Side-chain changes in a minibinder against the DnaJ J domain

The target is the J domain of the chaperone protein DnaJ from Prochlorococcus marinus subsp. pastoris. The binding site covers a helical surface rich in lysine and arginine, together with neighboring loop residues. All structures and binding outcomes described here come from computation, and none has been measured.

Target sequence: DFYQILGVSRDADANTLKSAYRKLARQYHPDVNKDPGAEDKFKEIGKAYEALADPETRARYDQFG

Starting binder, 81 residues: MSEEMRKEIERGFAEIKKAAENRDSKKLDKYTDEQLKLLFSLPKGYGKILKAYLDRLAVYMDVLDELWAEEKARNEKNLNQ

Predicted complex (target, then binder):
């Protein structure tokens, strides 16, 4: 669930999505965060934001998910 | 890290600081987004410098979040009056 990965509600607006992404991406960047799962989390966060950032892609995800 | 890259990073922070001082949320959003992309383009091995720049950027991302919250509250107040 991409919304759960970003830690936001399903009805989050675009600014909320962007803010959540920025905070998580900064937290989990693999050159900054050396925890064993950080790179995988960073990739998950990126995929979630990629799917939800564009309104058309987000609408498709919400429908077919 | 090249001197050109450092100058580009500092120029971006100067634009971000101006946008924040002017409370211009549209420019601040644009410039912090561009700055984040620039910082994420740094080669591996720059983690300490990257963390320092990201911590510096985070101050302005917090300002942006505050500006967005103020704008939302103002809009909601106007609609309720």
């Amino acid at each position: 669930d991409f919304y759960q990965i970003l830690g936001v509600s399903r009805d989050a607006d675009a600014n909320t999505l962007k803010s959540a992404y920025r905070k998580l991406a900064r937290q989990y960047h693999p050159d900054v965060n050396k925890d064993p799962g950080a790179e995988d989390k960073f990739k998950e966060i990126g995929k979630a934001y990629e799917a939800l950032a564009d309104p058309e892609t987000r609408a498709r995800y919400d429908q077919f998910g | 890290m090249s001197e050109e890259m450092r100058k580009e990073i500092e120029r971006g922070f100067a634009e971000i600081k101006k946008a924040a001082e002017n409370r211009d949320s549209k420019k601040l959003d644009k410039y912090t987004d561009e700055q984040l992309k620039l910082l994420f383009s740094l080669p591996k091995g720059y983690g300490k410098i990257l963390k320092a720049y990201l911590d510096r950027l985070a101050v302005y991302m917090d300002v942006l979040d505050e500006l967005w919250a103020e704008e939302k509250a103002r809009n909601e107040k106007n609609l309720n009056q």

The binder meets the target through its second and third helices and the loop between them. Each mutant is compared with the reference, meaning the best design so far, which is initially the starting binder.

The change p.Leu36Ala is predicted to be strongly deleterious. Binder Leu36, in helix 2, only grazes target Arg22, yet the mutant has no reliable binding pose. That contact hardly explains the loss, and the larger side chain may also support the binder's own packing.

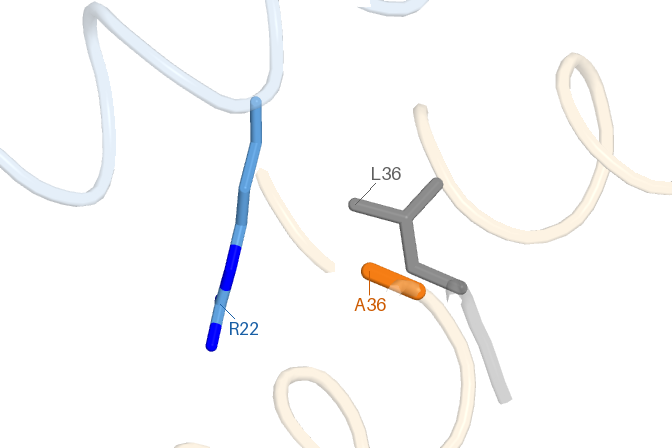
The p.Leu36Ala change near target Arg22, with the old side chain in gray, the new one in orange and the target in blue. The close-ups each come from a single predicted structure, whose polar contacts are dashed; only those that persist from model to model count as bonds in the text.

With p.Phe40Val, the modelled interaction gets much weaker. Phe40 in binder helix 2 rests against target Ala25, His29 and Phe42. Valine is probably too short to fill this patch, and the mutant cannot be placed on the target with confidence.

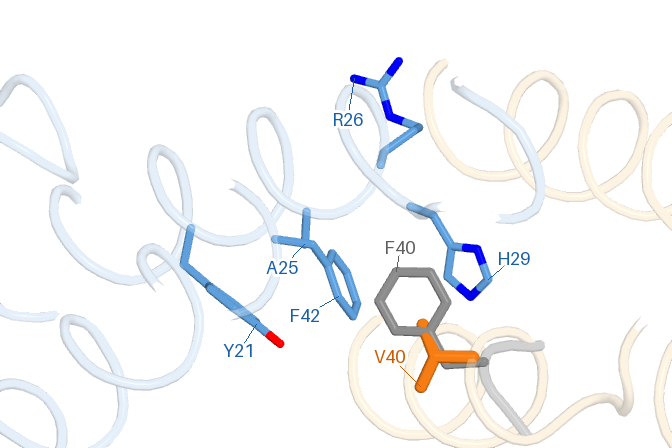
The p.Phe40Val mutant laid onto the reference pose, with target Tyr21, Ala25, Arg26, His29 and Phe42.

A large predicted loss follows p.Trp68Lys. The tryptophan in binder helix 3 lies against target Asn15, whereas the lysine mutant yields no dependable complex. Trading a broad ring for a positive charge plausibly suits this basic surface poorly.

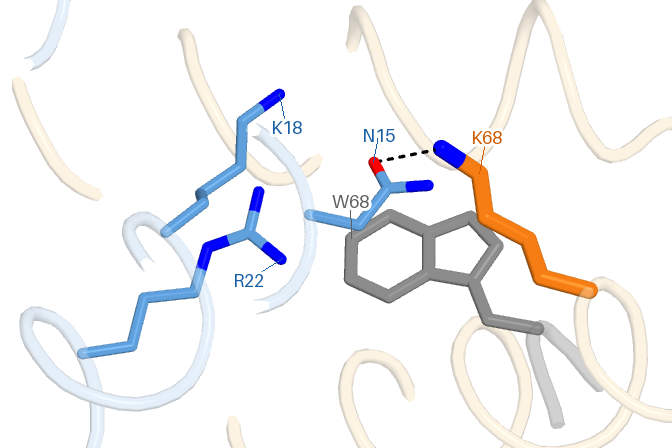
The p.Trp68Lys change beside target Asn15, Lys18 and Arg22.

The p.Leu64Tyr mutant has a far weaker modelled interaction. Binder Leu64, in helix 3, has only marginal contact with target Arg22. A tyrosine ring may not fit there, although the mutant's pose is too uncertain to show this.

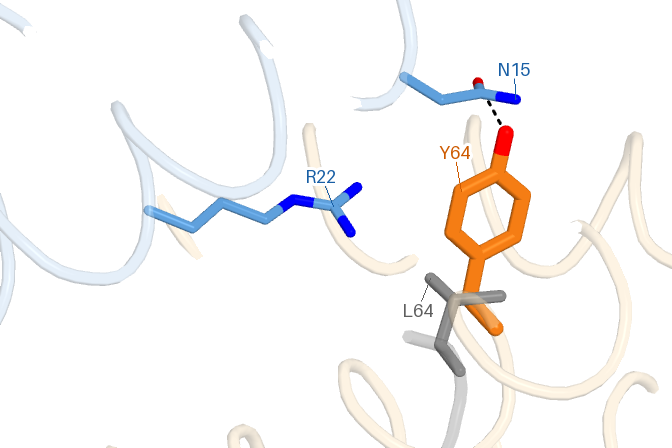
The p.Leu64Tyr change with target Asn15 and Arg22.

Together, p.Asp62Thr/p.Leu64Ala are predicted to be highly deleterious. In binder helix 3, Asp62 brushes target Lys23 and Leu64 brushes target Arg22, and no credible pose remains once both are replaced. Lost negative charge or lost hydrophobic bulk could be responsible.

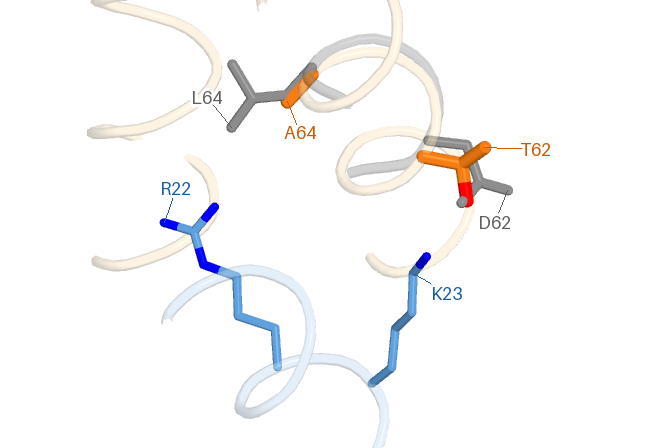
The p.Asp62Thr/p.Leu64Ala mutant laid onto the reference pose, near target Arg22 and Lys23.

For p.Pro43His/p.Leu50Gln, the modelled interaction weakens sharply. Binder Pro43, in the loop, lies at the edge of target Asp31, while binder Leu50, in helix 3, sits against target His29 and Val32. The mutant's placement is unresolved, perhaps because the loop loosens or because glutamine matches the leucine's site poorly.

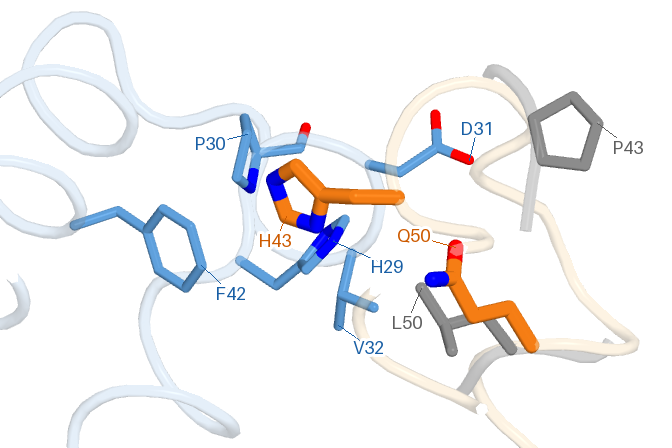
The p.Pro43His/p.Leu50Gln mutant laid onto the reference pose, with target His29, Pro30, Asp31, Val32 and Phe42.

The pair p.Lys44Asn/p.Lys51Trp is predicted to be very deleterious. Lys44 in the binder loop scarcely reaches target Asp31, and Lys51 in helix 3 leans on target Val32. Without a trustworthy mutant pose, the loss cannot be traced to either the removed charges or the added bulk.

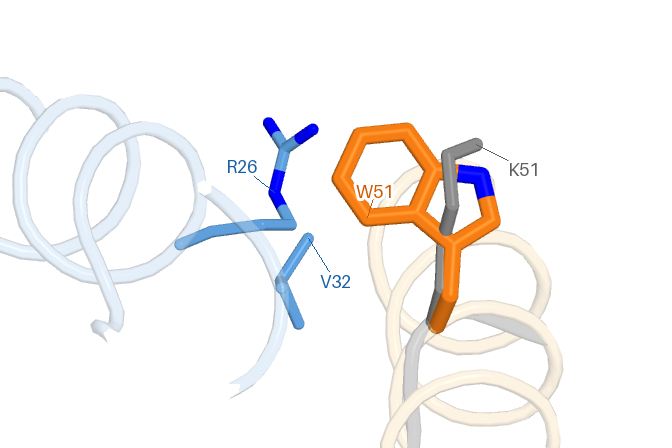
The p.Lys51Trp change laid onto the reference pose, near target Arg26 and Val32.

With p.Ile16Leu, the modelled interaction gets stronger, and this mutant becomes the reference. Neither side chain at this helix 1 position keeps contact with the target. Elsewhere, binder Thr32 exchanges its hydrogen bond to target Arg22 for packing, and binder Met61 gains contact with target Lys23. The benefit appears indirect, possibly arising from how the binder's helices settle together.

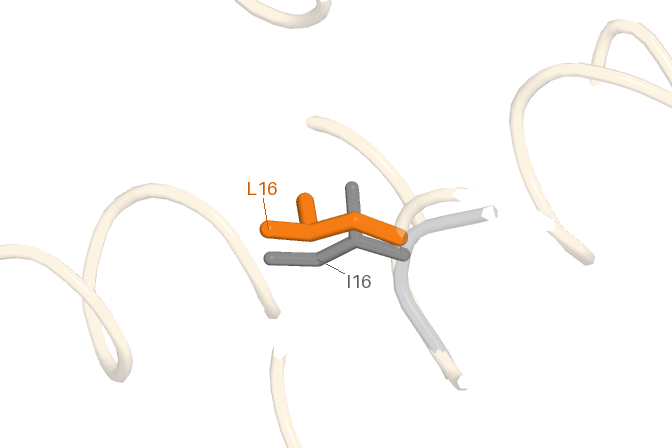
The p.Ile16Leu change, with no target residue close enough to be drawn.

The change p.Met61Asn is predicted to be beneficial and is carried forward. Methionine in binder helix 3 lies against target Arg22 and Lys23, whereas asparagine packs against target Arg26 and forms a hydrogen bond with it. A polar group that can accept hydrogen bonds likely suits these basic neighbors better.

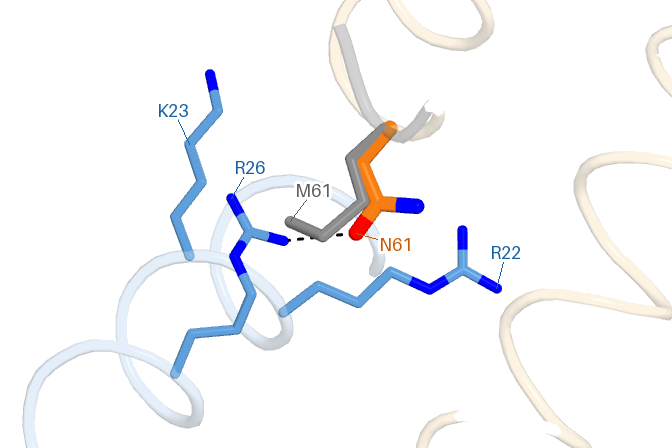
The p.Met61Asn change among target Arg22, Lys23 and Arg26.

Combining p.Asp29Asn/p.Leu54Lys makes the modelled interaction much weaker. Binder Asp29, in helix 2, forms salt bridges with target Lys18 and Arg22, and binder Leu54, in helix 3, rests on target Arg26. The mutant has no convincing bound arrangement. Both changes make the binder more positive opposite a positive surface, which may explain the loss.

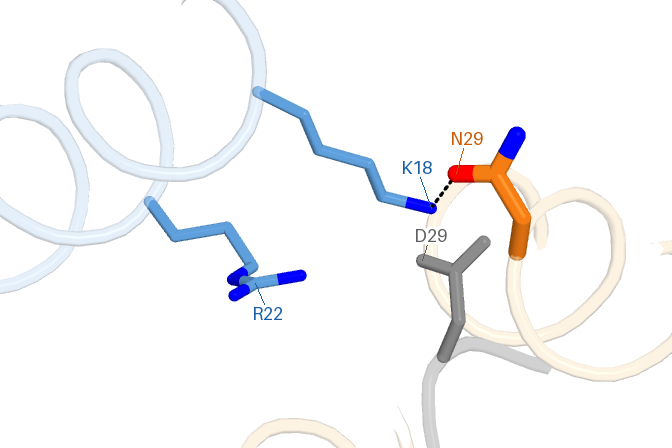
The p.Asp29Asn change facing target Lys18 and Arg22.

The p.Asp29Glu/p.Asp33Gln mutant is predicted to be severely deleterious. In the reference, both helix 2 aspartates pair with target Lys18 and Arg22, but the mutant cannot be positioned reliably. Glutamate keeps the charge on a longer side chain and glutamine removes it, so geometry, charge or both may matter.

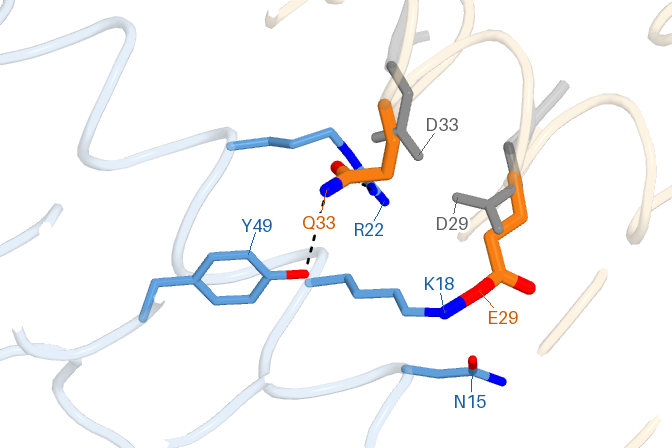
The p.Asp29Glu/p.Asp33Gln changes with target Asn15, Lys18, Arg22 and Tyr49.

The prediction for p.Tyr46Met is neutral, and the reference keeps its tyrosine. Neither residue at this binder loop position holds a lasting contact with the target, consistent with a side chain that contributes little to the interface.

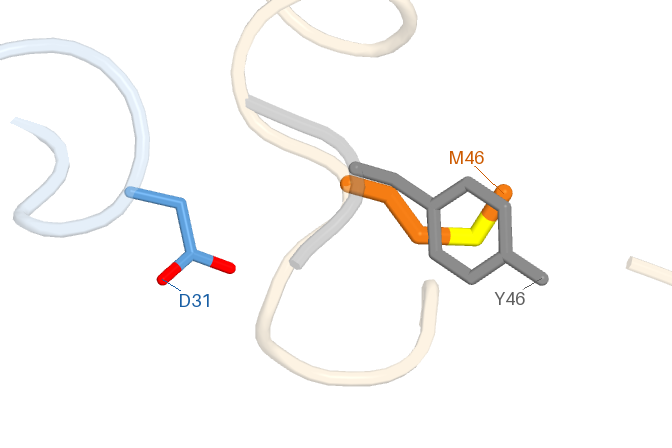
The p.Tyr46Met change near target Asp31.

With p.Leu36Met/p.Asn61Gln, the modelled interaction strengthens, and both changes enter the reference. Binder Met36 packs against target Arg22, as leucine did. Binder Gln61 gives up the asparagine's contacts with target Arg26, instead touching target Ser19 and hydrogen bonding to target Arg22. Binder Asp33 also loses its salt bridge to target Lys18. The longer amide may be better placed, but the gain cannot be assigned to either change alone.

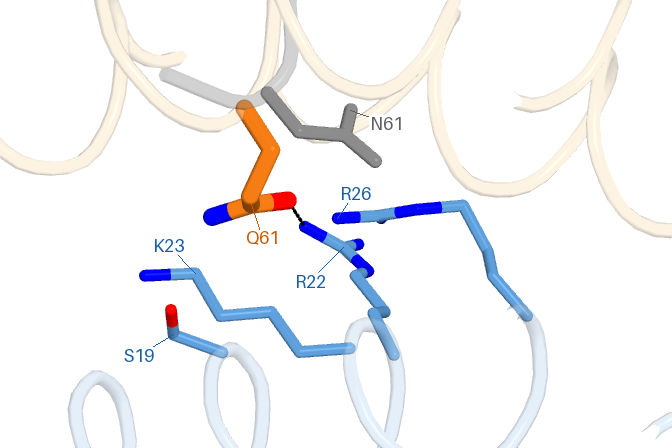
The p.Asn61Gln change with target Ser19, Arg22, Lys23 and Arg26.

The change p.Thr32Trp is predicted to be deleterious. Threonine in binder helix 2 lies against target Arg22, and tryptophan extends this packing to target Arg26. Binder Ala58 also gains contact with target Arg26, and binder Gln61 a hydrogen bond to target Ser19, but binder Met36 loses its hold on target Arg22. The large ring may displace packing that is worth more than the contacts it adds.

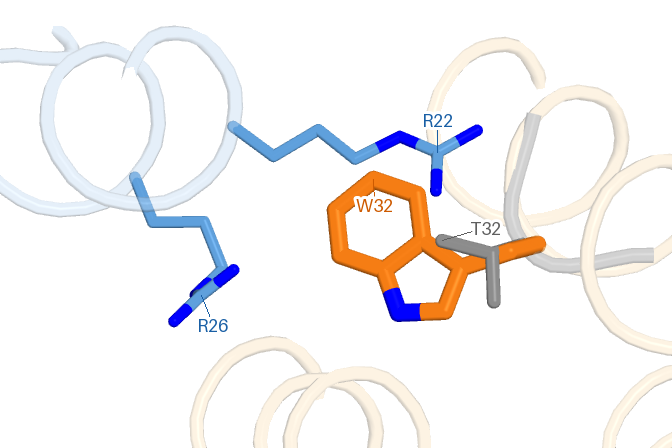
The p.Thr32Trp change beside target Arg22 and Arg26.

For p.Lys44Glu/p.Ala58Ile, the modelled interaction gets weaker. Binder loop position 44 stays at the fringe of target Asp31. In helix 3, Ala58 hardly meets target Arg26, while isoleucine packs against both it and target Lys23. Binder Asp55 and Asp62 gain salt bridges to target Arg26 and Lys23, respectively, but binder Lys51 comes close to target Arg26. Repulsion there, or between the new glutamate and target Asp31, may outweigh the gains.

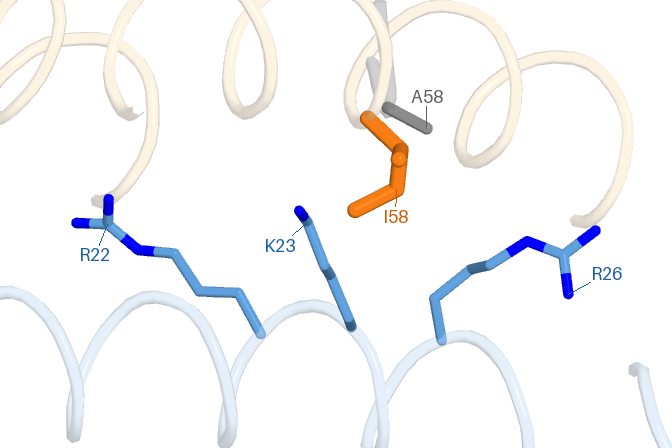
The p.Ala58Ile change with target Arg22, Lys23 and Arg26.

The p.Gln61His mutant is predicted to be neutral, so glutamine stays. Where glutamine touches target Ser19 and hydrogen bonds to target Arg22, histidine packs against that arginine and hydrogen bonds to target Arg26. Among other adjustments, binder Asp33 regains its salt bridge to target Lys18. Asparagine, glutamine and histidine each bond to a target arginine from this position, suggesting that it accommodates several polar arrangements.

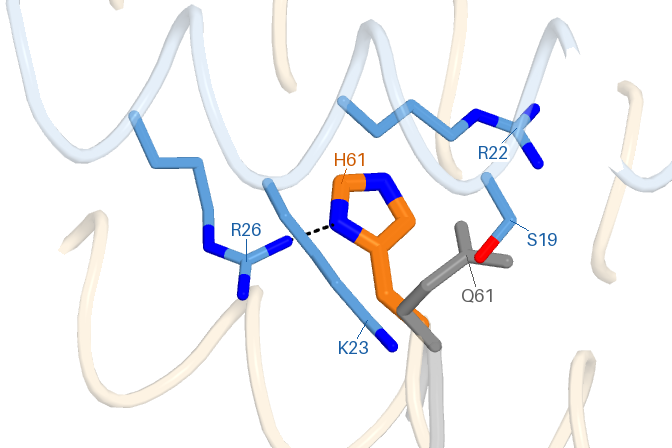
The p.Gln61His change among target Ser19, Arg22, Lys23 and Arg26.

The change p.Phe40Ile weakens the modelled interaction. Binder Ile40 keeps packing against target His29 and adds a backbone hydrogen bond to it, but lacks the ring's contacts with target Ala25 and Phe42. New contacts from binder Met36 and Ala58 to target Arg26 do not compensate. As with valine, a smaller branched side chain seems unable to span the patch.

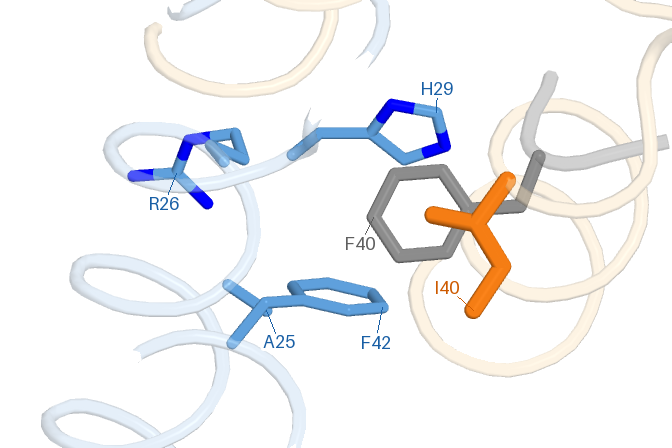
The p.Phe40Ile change with target Ala25, Arg26, His29 and Phe42.

The best design overall carries p.Ile16Leu/p.Leu36Met/p.Met61Gln relative to the start. Its modelled interaction is much stronger than that of the starting binder, and its interface is predicted with confidence.

Final binder: MSEEMRKEIERGFAELKKAAENRDSKKLDKYTDEQMKLLFSLPKGYGKILKAYLDRLAVYQDVLDELWAEEKARNEKNLNQ

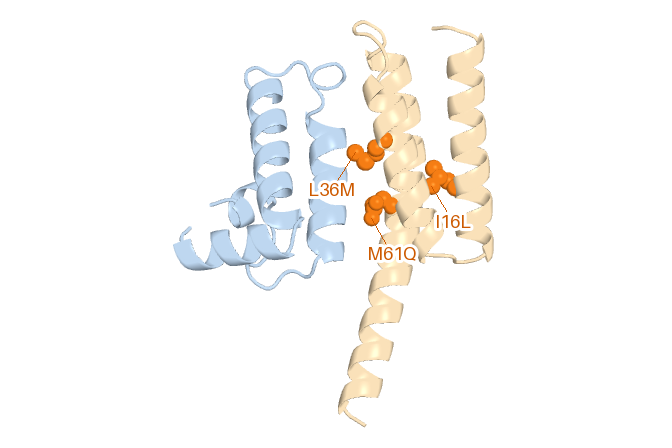
The final complex, with the target in pale blue, the binder in pale orange and the side chains that differ from the start as orange spheres.

The predictions favor a binder that meets this target's basic helix with acidic and polar side chains. Binder Asp29 pairs with target Lys18 and Arg22, Asp33 with target Arg22, and Asp65 with target Lys23. Binder position 61 does best with a hydrogen-bonding residue such as glutamine or histidine, alongside methionine at 36 and, away from the interface, leucine at 16.

Around these polar contacts, the predictions favor an aromatic ring at binder position 40, spanning target Ala25, His29 and Phe42, and tryptophan at 68 against target Asn15. The best design also keeps binder Leu50 and Lys51 on target Val32, Leu54 on target Arg26, a backbone hydrogen bond from Gly45 to target Asp31, and a salt bridge from Lys72 to target Asp13. The predictions disfavor smaller side chains at binder positions 36 and 40, large rings at 32 and 64, lysine at 68, and combinations that disturb Asp29 and Asp33. Added contacts alone do not ensure a stronger modelled interaction.